An isoleucine in a loop of the Legionella F-box protein is the hub of the site considered here, meeting side chains from both helices of a 63-residue minibinder. All structures and binding effects described below come from computation, and none has been measured.

Target sequence: MSFYTLPEETLLGIFKLLNTKTLARTAQTCHFFNRLANDKTLDLAKGKQARLKNQLRGDLMVAARHNDLDTVKTILAKDIIDPTDASTSIVGKTPLHAALEGRAYKTAAYLWRNYSFDPNLKDYYQSSPISILQERSRKMGLTPKERKQIESLLTLMTENQAGCHKCIVS

Starting binder: SQEEKFAVYLIVFLASHEYLKKASEAGMSKDKLKEIASGFEERLEKLSKWVRGEISEEEAKKN

Predicted complex (target, then binder):
């Protein structure tokens, strides 16, 4: 990806415009955006494949949040998405964050067991998979079932990383 | 073209990402970050629909 890194002041101006009709008009007439959209040497949108990958990344986050394990498995079986890559979210989240936020414990366990997630990876809200579970475990009103699910995942993620990584030293 | 529409989507995605990353690094409160991120996600959802041809350009430009 070859987008220029914009100065912070320019980014703030663009962000303020994102919430108004003026942004769409500015983007159409803005020399910078028109140049980037038409620059064929950058190959910004490599056809159908780039759009499909972007769509699958979004679908994966939604499926993980909603405990739709079958869809998660179907998407990941395509072997074109690295679920540990936090860049699929503008807030630095992985599907594991999304699953835990959505109380999708079956899906979270699957993701943890099958991929090498960092249990301490902070999103832009400073929440990690472990911190989400710890904060929730301190809340009142959890059913006994949910409390057991949280405790099982915390044990899985904190007791040993070896179980996640196939018991092979190398 | 859909390539041009997707390029617009990517620019907005990258700008949104960089803003939120910098704001988080600067210590912006969680509540404020959530408010801003929610607005960016709504805009990105409209743009995504526009890229897929599910809404018109006029609909995508609305708030």

That isoleucine, target I90, initially contacts binder F13, S16, H17 and L20 on helix 1, and E41 and L44 on helix 2. Nearby, target Y124 meets the end of helix 1 and target Y125 the beginning of helix 2. The binder's N-terminal turns rest against target L44, A45, A50, R51 and N54. Each design is made from, and compared with, the current lead, at first the starting binder.

## Design 1: A37L/K61L

With A37L/K61L, predicted affinity decreases sharply. Binder A37, on helix 2, only grazes target I90, V91 and Y125, while K61, in the terminal loop, brushes target T20 and K21. The variant has no reliable bound model. Leucine may overfill the space beside I90, although the loss of the lysine could also matter.

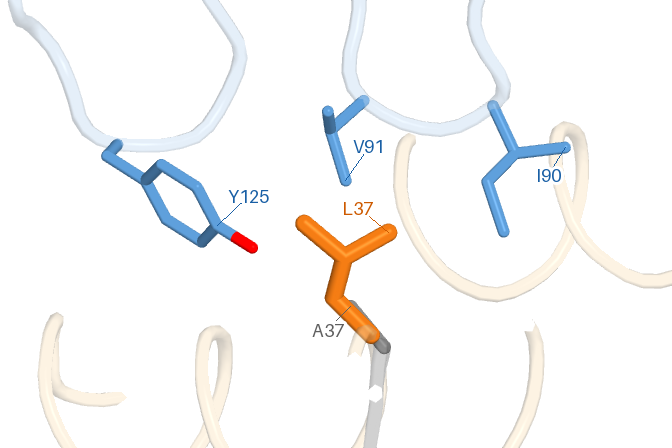
A37L overlaid on the lead's pose, with the old side chain in gray, the new one in orange and target I90, V91 and Y125 in blue. These views use one predicted model apiece and draw its polar contacts as dashes; the text goes by what most predictions agree on, which may be fewer bonds.

## Design 2: L14M/A37W

L14M/A37W also brings a large decrease in predicted affinity. Binder L14, on helix 1, has no consistent target partner, and neither new side chain can be placed with confidence. Both larger replacements for A37 accompany heavy losses, which suggests limited room there, though neither is tested alone.

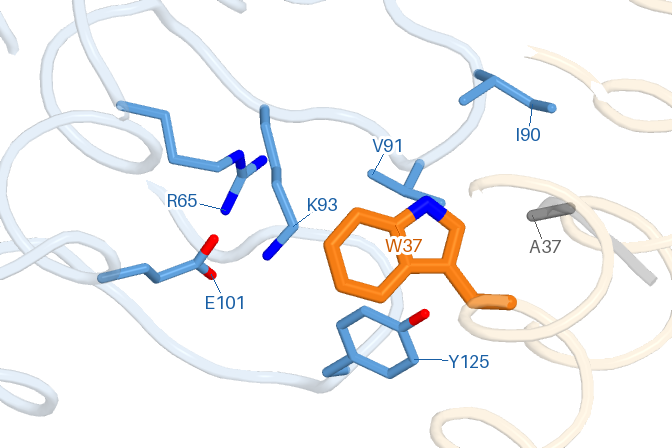
A37W with target residues including I90, V91 and Y125.

## Design 3: Y9S/A15R

Predicted affinity decreases steeply with Y9S/A15R, both on helix 1. In the lead, binder Y9 lies against target N54, and A15 lightly touches target L11 and I14. The new binding geometry is uncertain, but serine would give up the ring's packing surface, and arginine would bring a long, charged chain toward hydrophobic residues.

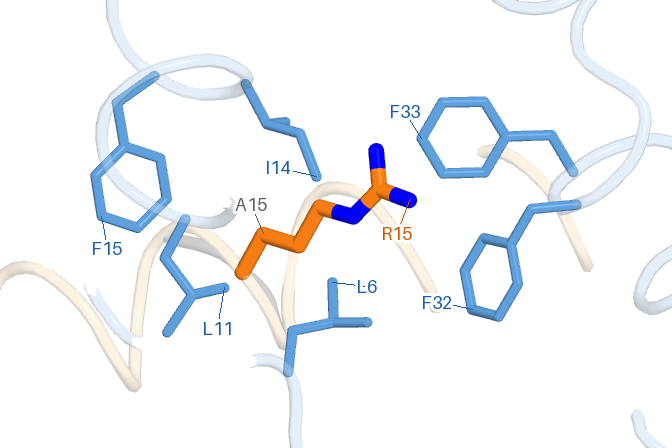
A15R superimposed on the lead's pose, near target L11, I14 and F15.

## Design 4: Q2Y/L14H/H17F

The helix 1 substitutions Q2Y/L14H/H17F greatly decrease predicted affinity. Binder Q2 normally rests on target R51, while H17 contacts target I90 and Y124 and hydrogen-bonds to the latter. Phenylalanine cannot supply that bond, a plausible cost, but with simultaneous changes and no dependable model the cause remains open.

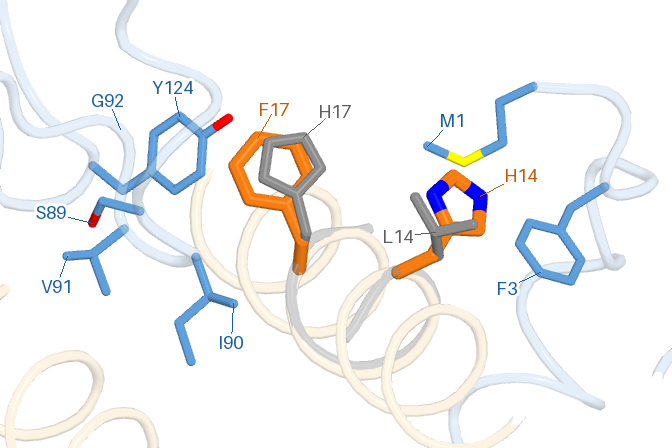
L14H/H17F overlaid on the lead's pose, with target residues including S89, I90 and Y124.

## Design 5: A15N/L20M/K62P

Predicted affinity increases with A15N/L20M/K62P, and this design becomes the current lead. Where binder L20 contacted target I90, M20 reaches both I90 and Y124, perhaps because its flexible, unbranched chain fits between them. Binder N15 has no persistent partner, and P62, in the terminal loop, makes a glancing new contact with target K16. The binder shifts, and its V12 leaves target L18. The methionine bridge is an attractive explanation, but the gain belongs to the substitutions as a group.

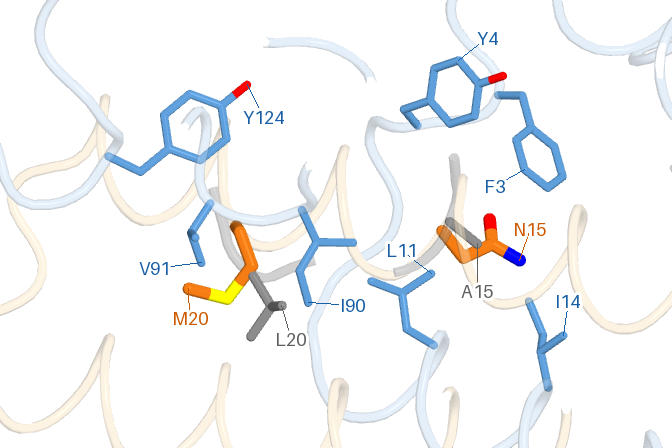
L20M and A15N with target residues including L11, I14, I90 and Y124.

## Design 6: Q2E/F13Q

Q2E/F13Q leaves predicted affinity essentially unchanged and is not retained. Binder E2 turns a packing contact with target R51 into a salt bridge. Meanwhile Q13 only skims target N54, T88 and I90, whereas F13 lay against T88, S89 and I90. As the pose shifts, binder F40 and E41 lose contact with I90, and binder R52 loses a hydrogen bond to target Q55. The new charge pair may offset these losses.

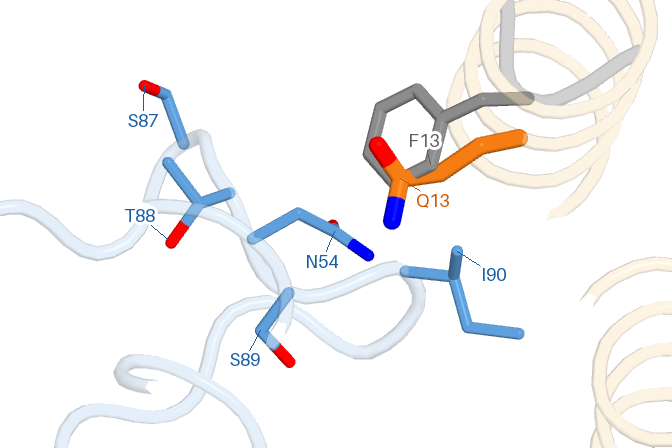
F13Q beside target N54, S87, T88, S89 and I90.

## Design 7: M20F/K22E/K34R

A large decrease in predicted affinity follows M20F/K22E/K34R. In the lead, binder M20 spans target I90 and Y124, K34 on helix 2 lies against target Y125, and K22 on helix 1 has no stable partner. No trustworthy pose emerges. A rigid ring may fit poorly where methionine can bend, though the other changes could contribute.

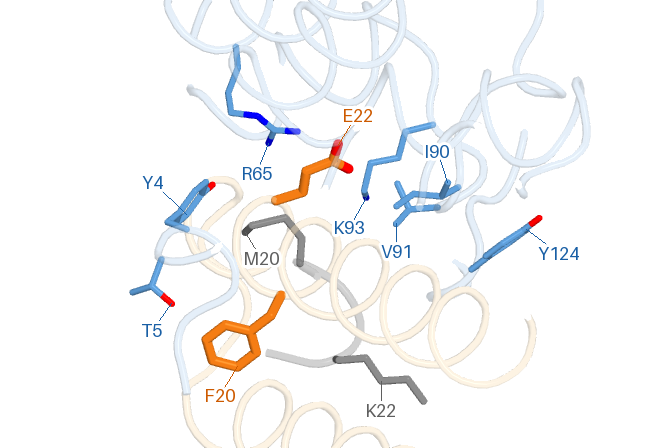
M20F/K22E with target residues including Y4, I90 and Y124.

## Design 8: E18K/S24A

With E18K/S24A, both on helix 1, predicted affinity decreases. Binder A24 still touches target Y124, but lacks the serine's hydrogen bonds to the Y124 backbone and to target Q126. Binder position 18 has no steady contact with either charge. The missing hydroxyl is therefore the likelier cause, although the charge reversal could act at longer range.

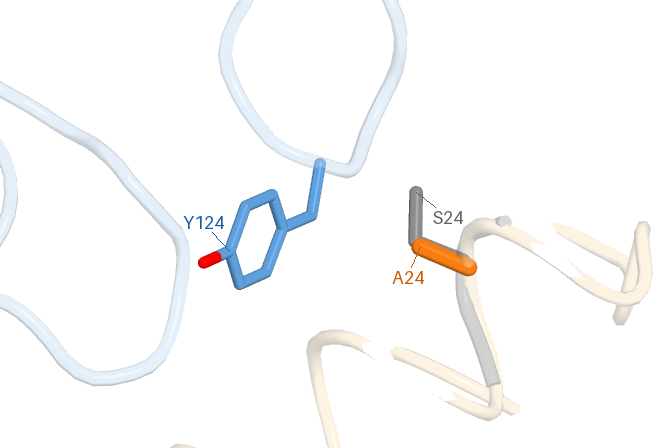
S24A beside target Y124, with the earlier binder superimposed on the new pose.

## Design 9: Q2A/E4L/L33R

Q2A/E4L/L33R decreases predicted affinity by a wide margin. Binder L33, on helix 2, ordinarily lies against target Y125, and Q2 against target R51, while E4 on helix 1 has no regular partner. The variant cannot be positioned reliably. Arginine may be a poor stand-in for leucine's compact nonpolar surface, and alanine offers R51 less to rest on.

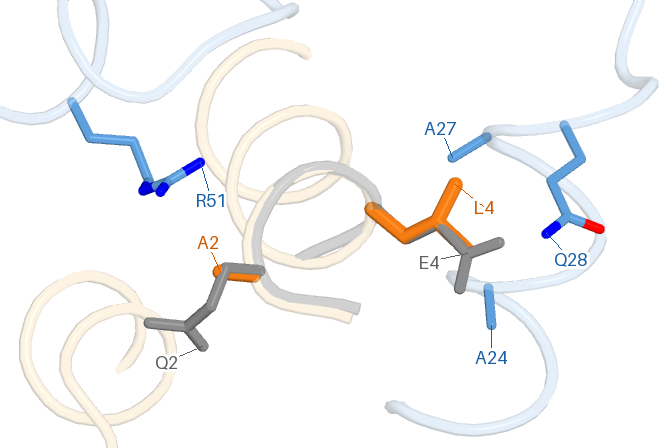
Q2A/E4L overlaid on the lead's pose, with target A24, A27, Q28 and R51.

## Design 10: F6E/E18K/Y19F

Predicted affinity decreases for F6E/E18K/Y19F, all on helix 1. Binder F6 nestles among target A45, A50, R51 and N54, but E6 keeps only R51, with which it forms a salt bridge. The binder adopts a different pose, in which F19, unlike Y19, contacts target F15 and F33; binder K18 remains unengaged. The new contacts apparently fail to replace the broad packing of F6, though the shared E18K may also count here and in design 8.

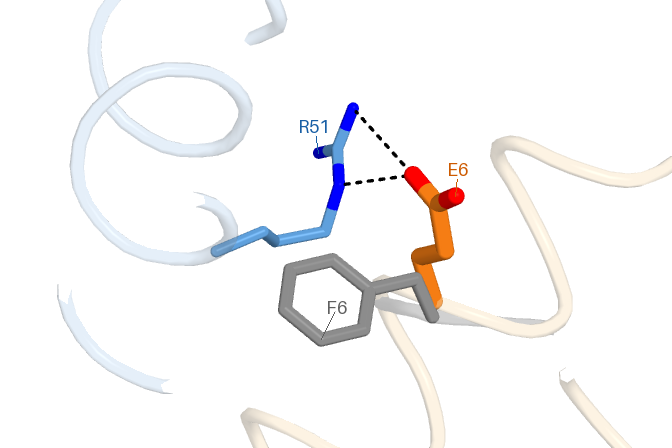
F6E beside target R51, with the earlier binder superimposed on the new pose.

## Design 11: E4L/Y19N/L47E

E4L/Y19N/L47E produces a steep decrease in predicted affinity. None of these binder positions, 4 and 19 on helix 1 or 47 on helix 2, consistently touches the target in the lead, and the variant's pose is unresolved. Contacts do not explain the result. Polar replacements for Y19 and L47 might disturb the binder's own fold.

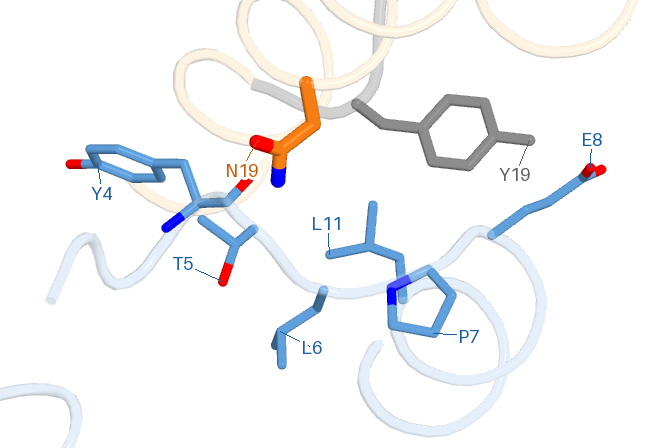
Y19N overlaid on the lead's pose, with target residues including Y4, L6 and L11.

## Design 12: F13N/E18D

Predicted affinity holds roughly level with F13N/E18D, so the lead is kept. Binder N13 retains only faint contact with target T88 and I90, D18 just reaches target R35, and the pose shifts. Together with design 6, this suggests that the F13 ring contributes less than its packing implies, although a companion substitution could compensate each time.

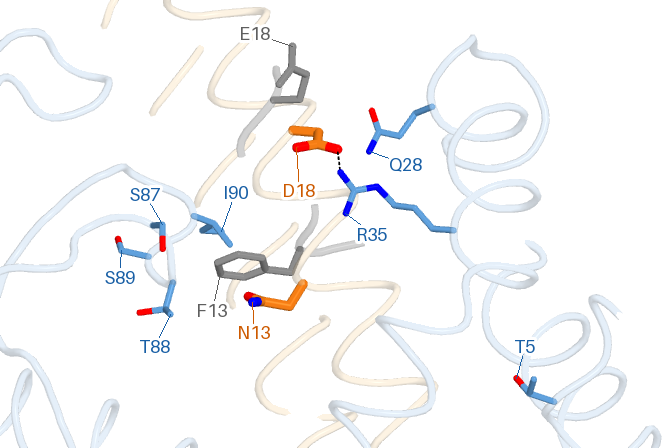
F13N/E18D with target residues including R35, T88 and I90.

## Design 13: M20L/E41Y

With M20L/E41Y, predicted affinity decreases greatly. Binder M20 and E41, on opposite helices, both contact target I90 in the lead, and the variant has no credible bound model. Reverting to leucine may forfeit the contact with target Y124, but the starting binder accommodated L20. Suspicion thus falls more on the bulky tyrosine crowding I90.

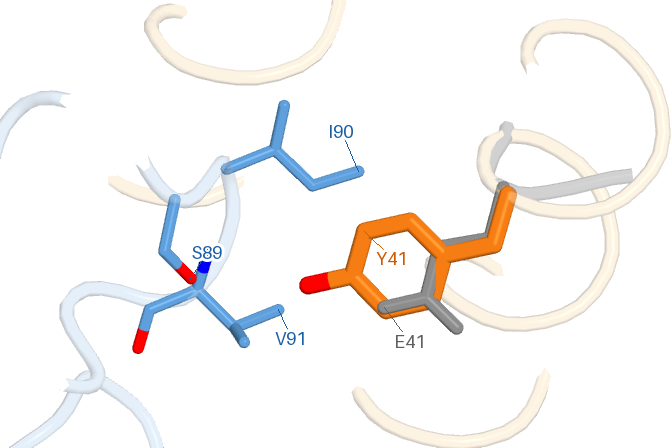
E41Y superimposed on the lead's pose, beside target S89, I90 and V91.

## Design 14: S24G/W50R

S24G/W50R sharply decreases predicted affinity. Glycine removes the side chain of binder S24, which hydrogen-bonds to target Y124 and Q126, and may also loosen helix 1. Binder W50, on helix 2, has no lasting target contact in this lead but could support the fold. Without a reliable pose, these explanations remain tentative.

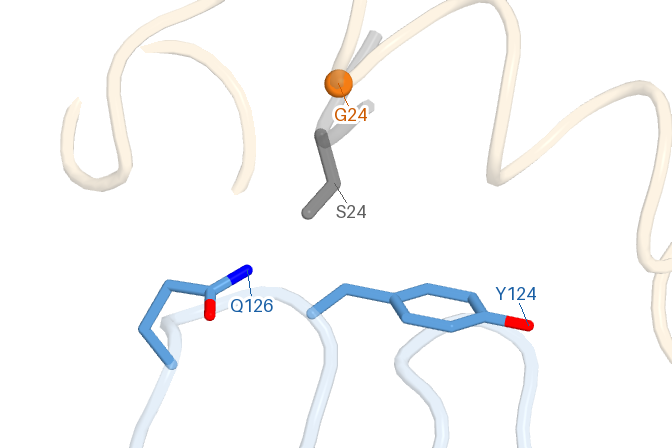
S24G overlaid on the lead's pose, beside target Y124 and Q126.

## Design 15: E3D/S48T

E3D/S48T increases predicted affinity, and both substitutions pass into the current lead. Binder E3, early in helix 1, merely brushed target G47 and R51. In a shifted pose, D3 rests against target K46, hydrogen-bonds to the G47 backbone and forms a salt bridge with R51. On helix 2, T48 gives up the serine's marginal contact with target Q55. The shorter acid probably positions its carboxylate better in this basic patch, though it is not tested alone.

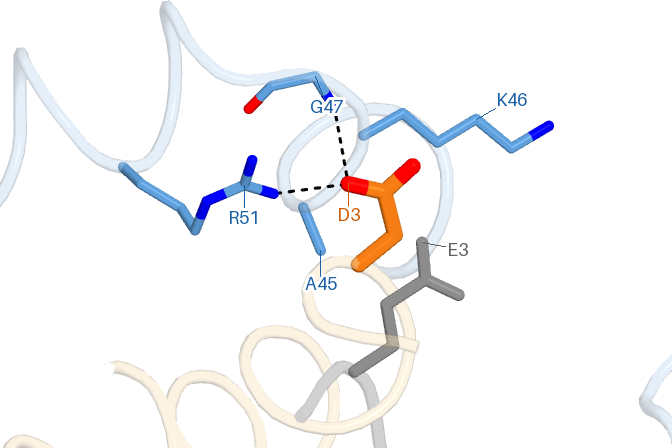
E3D with target A45, K46, G47 and R51.

## Design 16: S24P/F40Y/E57W

Predicted affinity decreases heavily with S24P/F40Y/E57W. Proline cannot reproduce the hydrogen bonds of binder S24 and may distort helix 1. F40Y adds a hydroxyl to a helix 2 ring that lies against the nonpolar target I90, while binder E57, in a loop, has no steady partner. The bound arrangement is uncertain, and no single cause can be assigned.

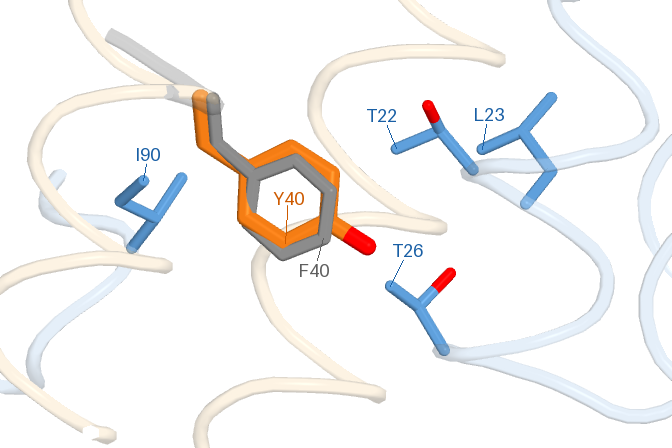
F40Y overlaid on the lead's pose, with target T22, L23, T26 and I90.

## The resulting interface

Design 15 is the best overall, carrying E3D/A15N/L20M/S48T/K62P, with higher predicted affinity than the starting binder and a confidently modelled interface.

Final binder: SQDEKFAVYLIVFLNSHEYMKKASEAGMSKDKLKEIASGFEERLEKLTKWVRGEISEEEAKPN

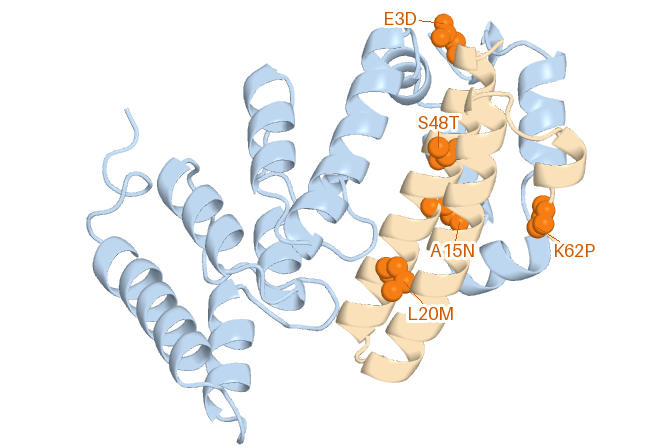
The final complex, with the target in pale blue, the binder in pale orange and side chains that differ from the start as orange spheres.

The predictions favor a binder that surrounds target I90 without crowding it. Binder H17 and a flexible M20 link I90 to target Y124, nonpolar F40 and L44 approach from helix 2, and position 37 stays small. A serine at binder position 24 supplies hydrogen bonds to target Y124 and Q126, while binder K30, L33 and K34 cover target Y125. Around target R51, the preferred combination is an aromatic ring at binder position 6 and a short acid at position 3. Binder position 13 appears to tolerate polar amides, and an acid seems to suit position 18, which pairs with target R35 in the final model.

Because every design combines substitutions, the cautions are provisional. The predictions disfavor bulky side chains at binder positions 37 and 41, a rigid ring at 20, loss of hydrogen bonding at 17 or 24, and charged residues in place of the nonpolar ones at 6 and 33.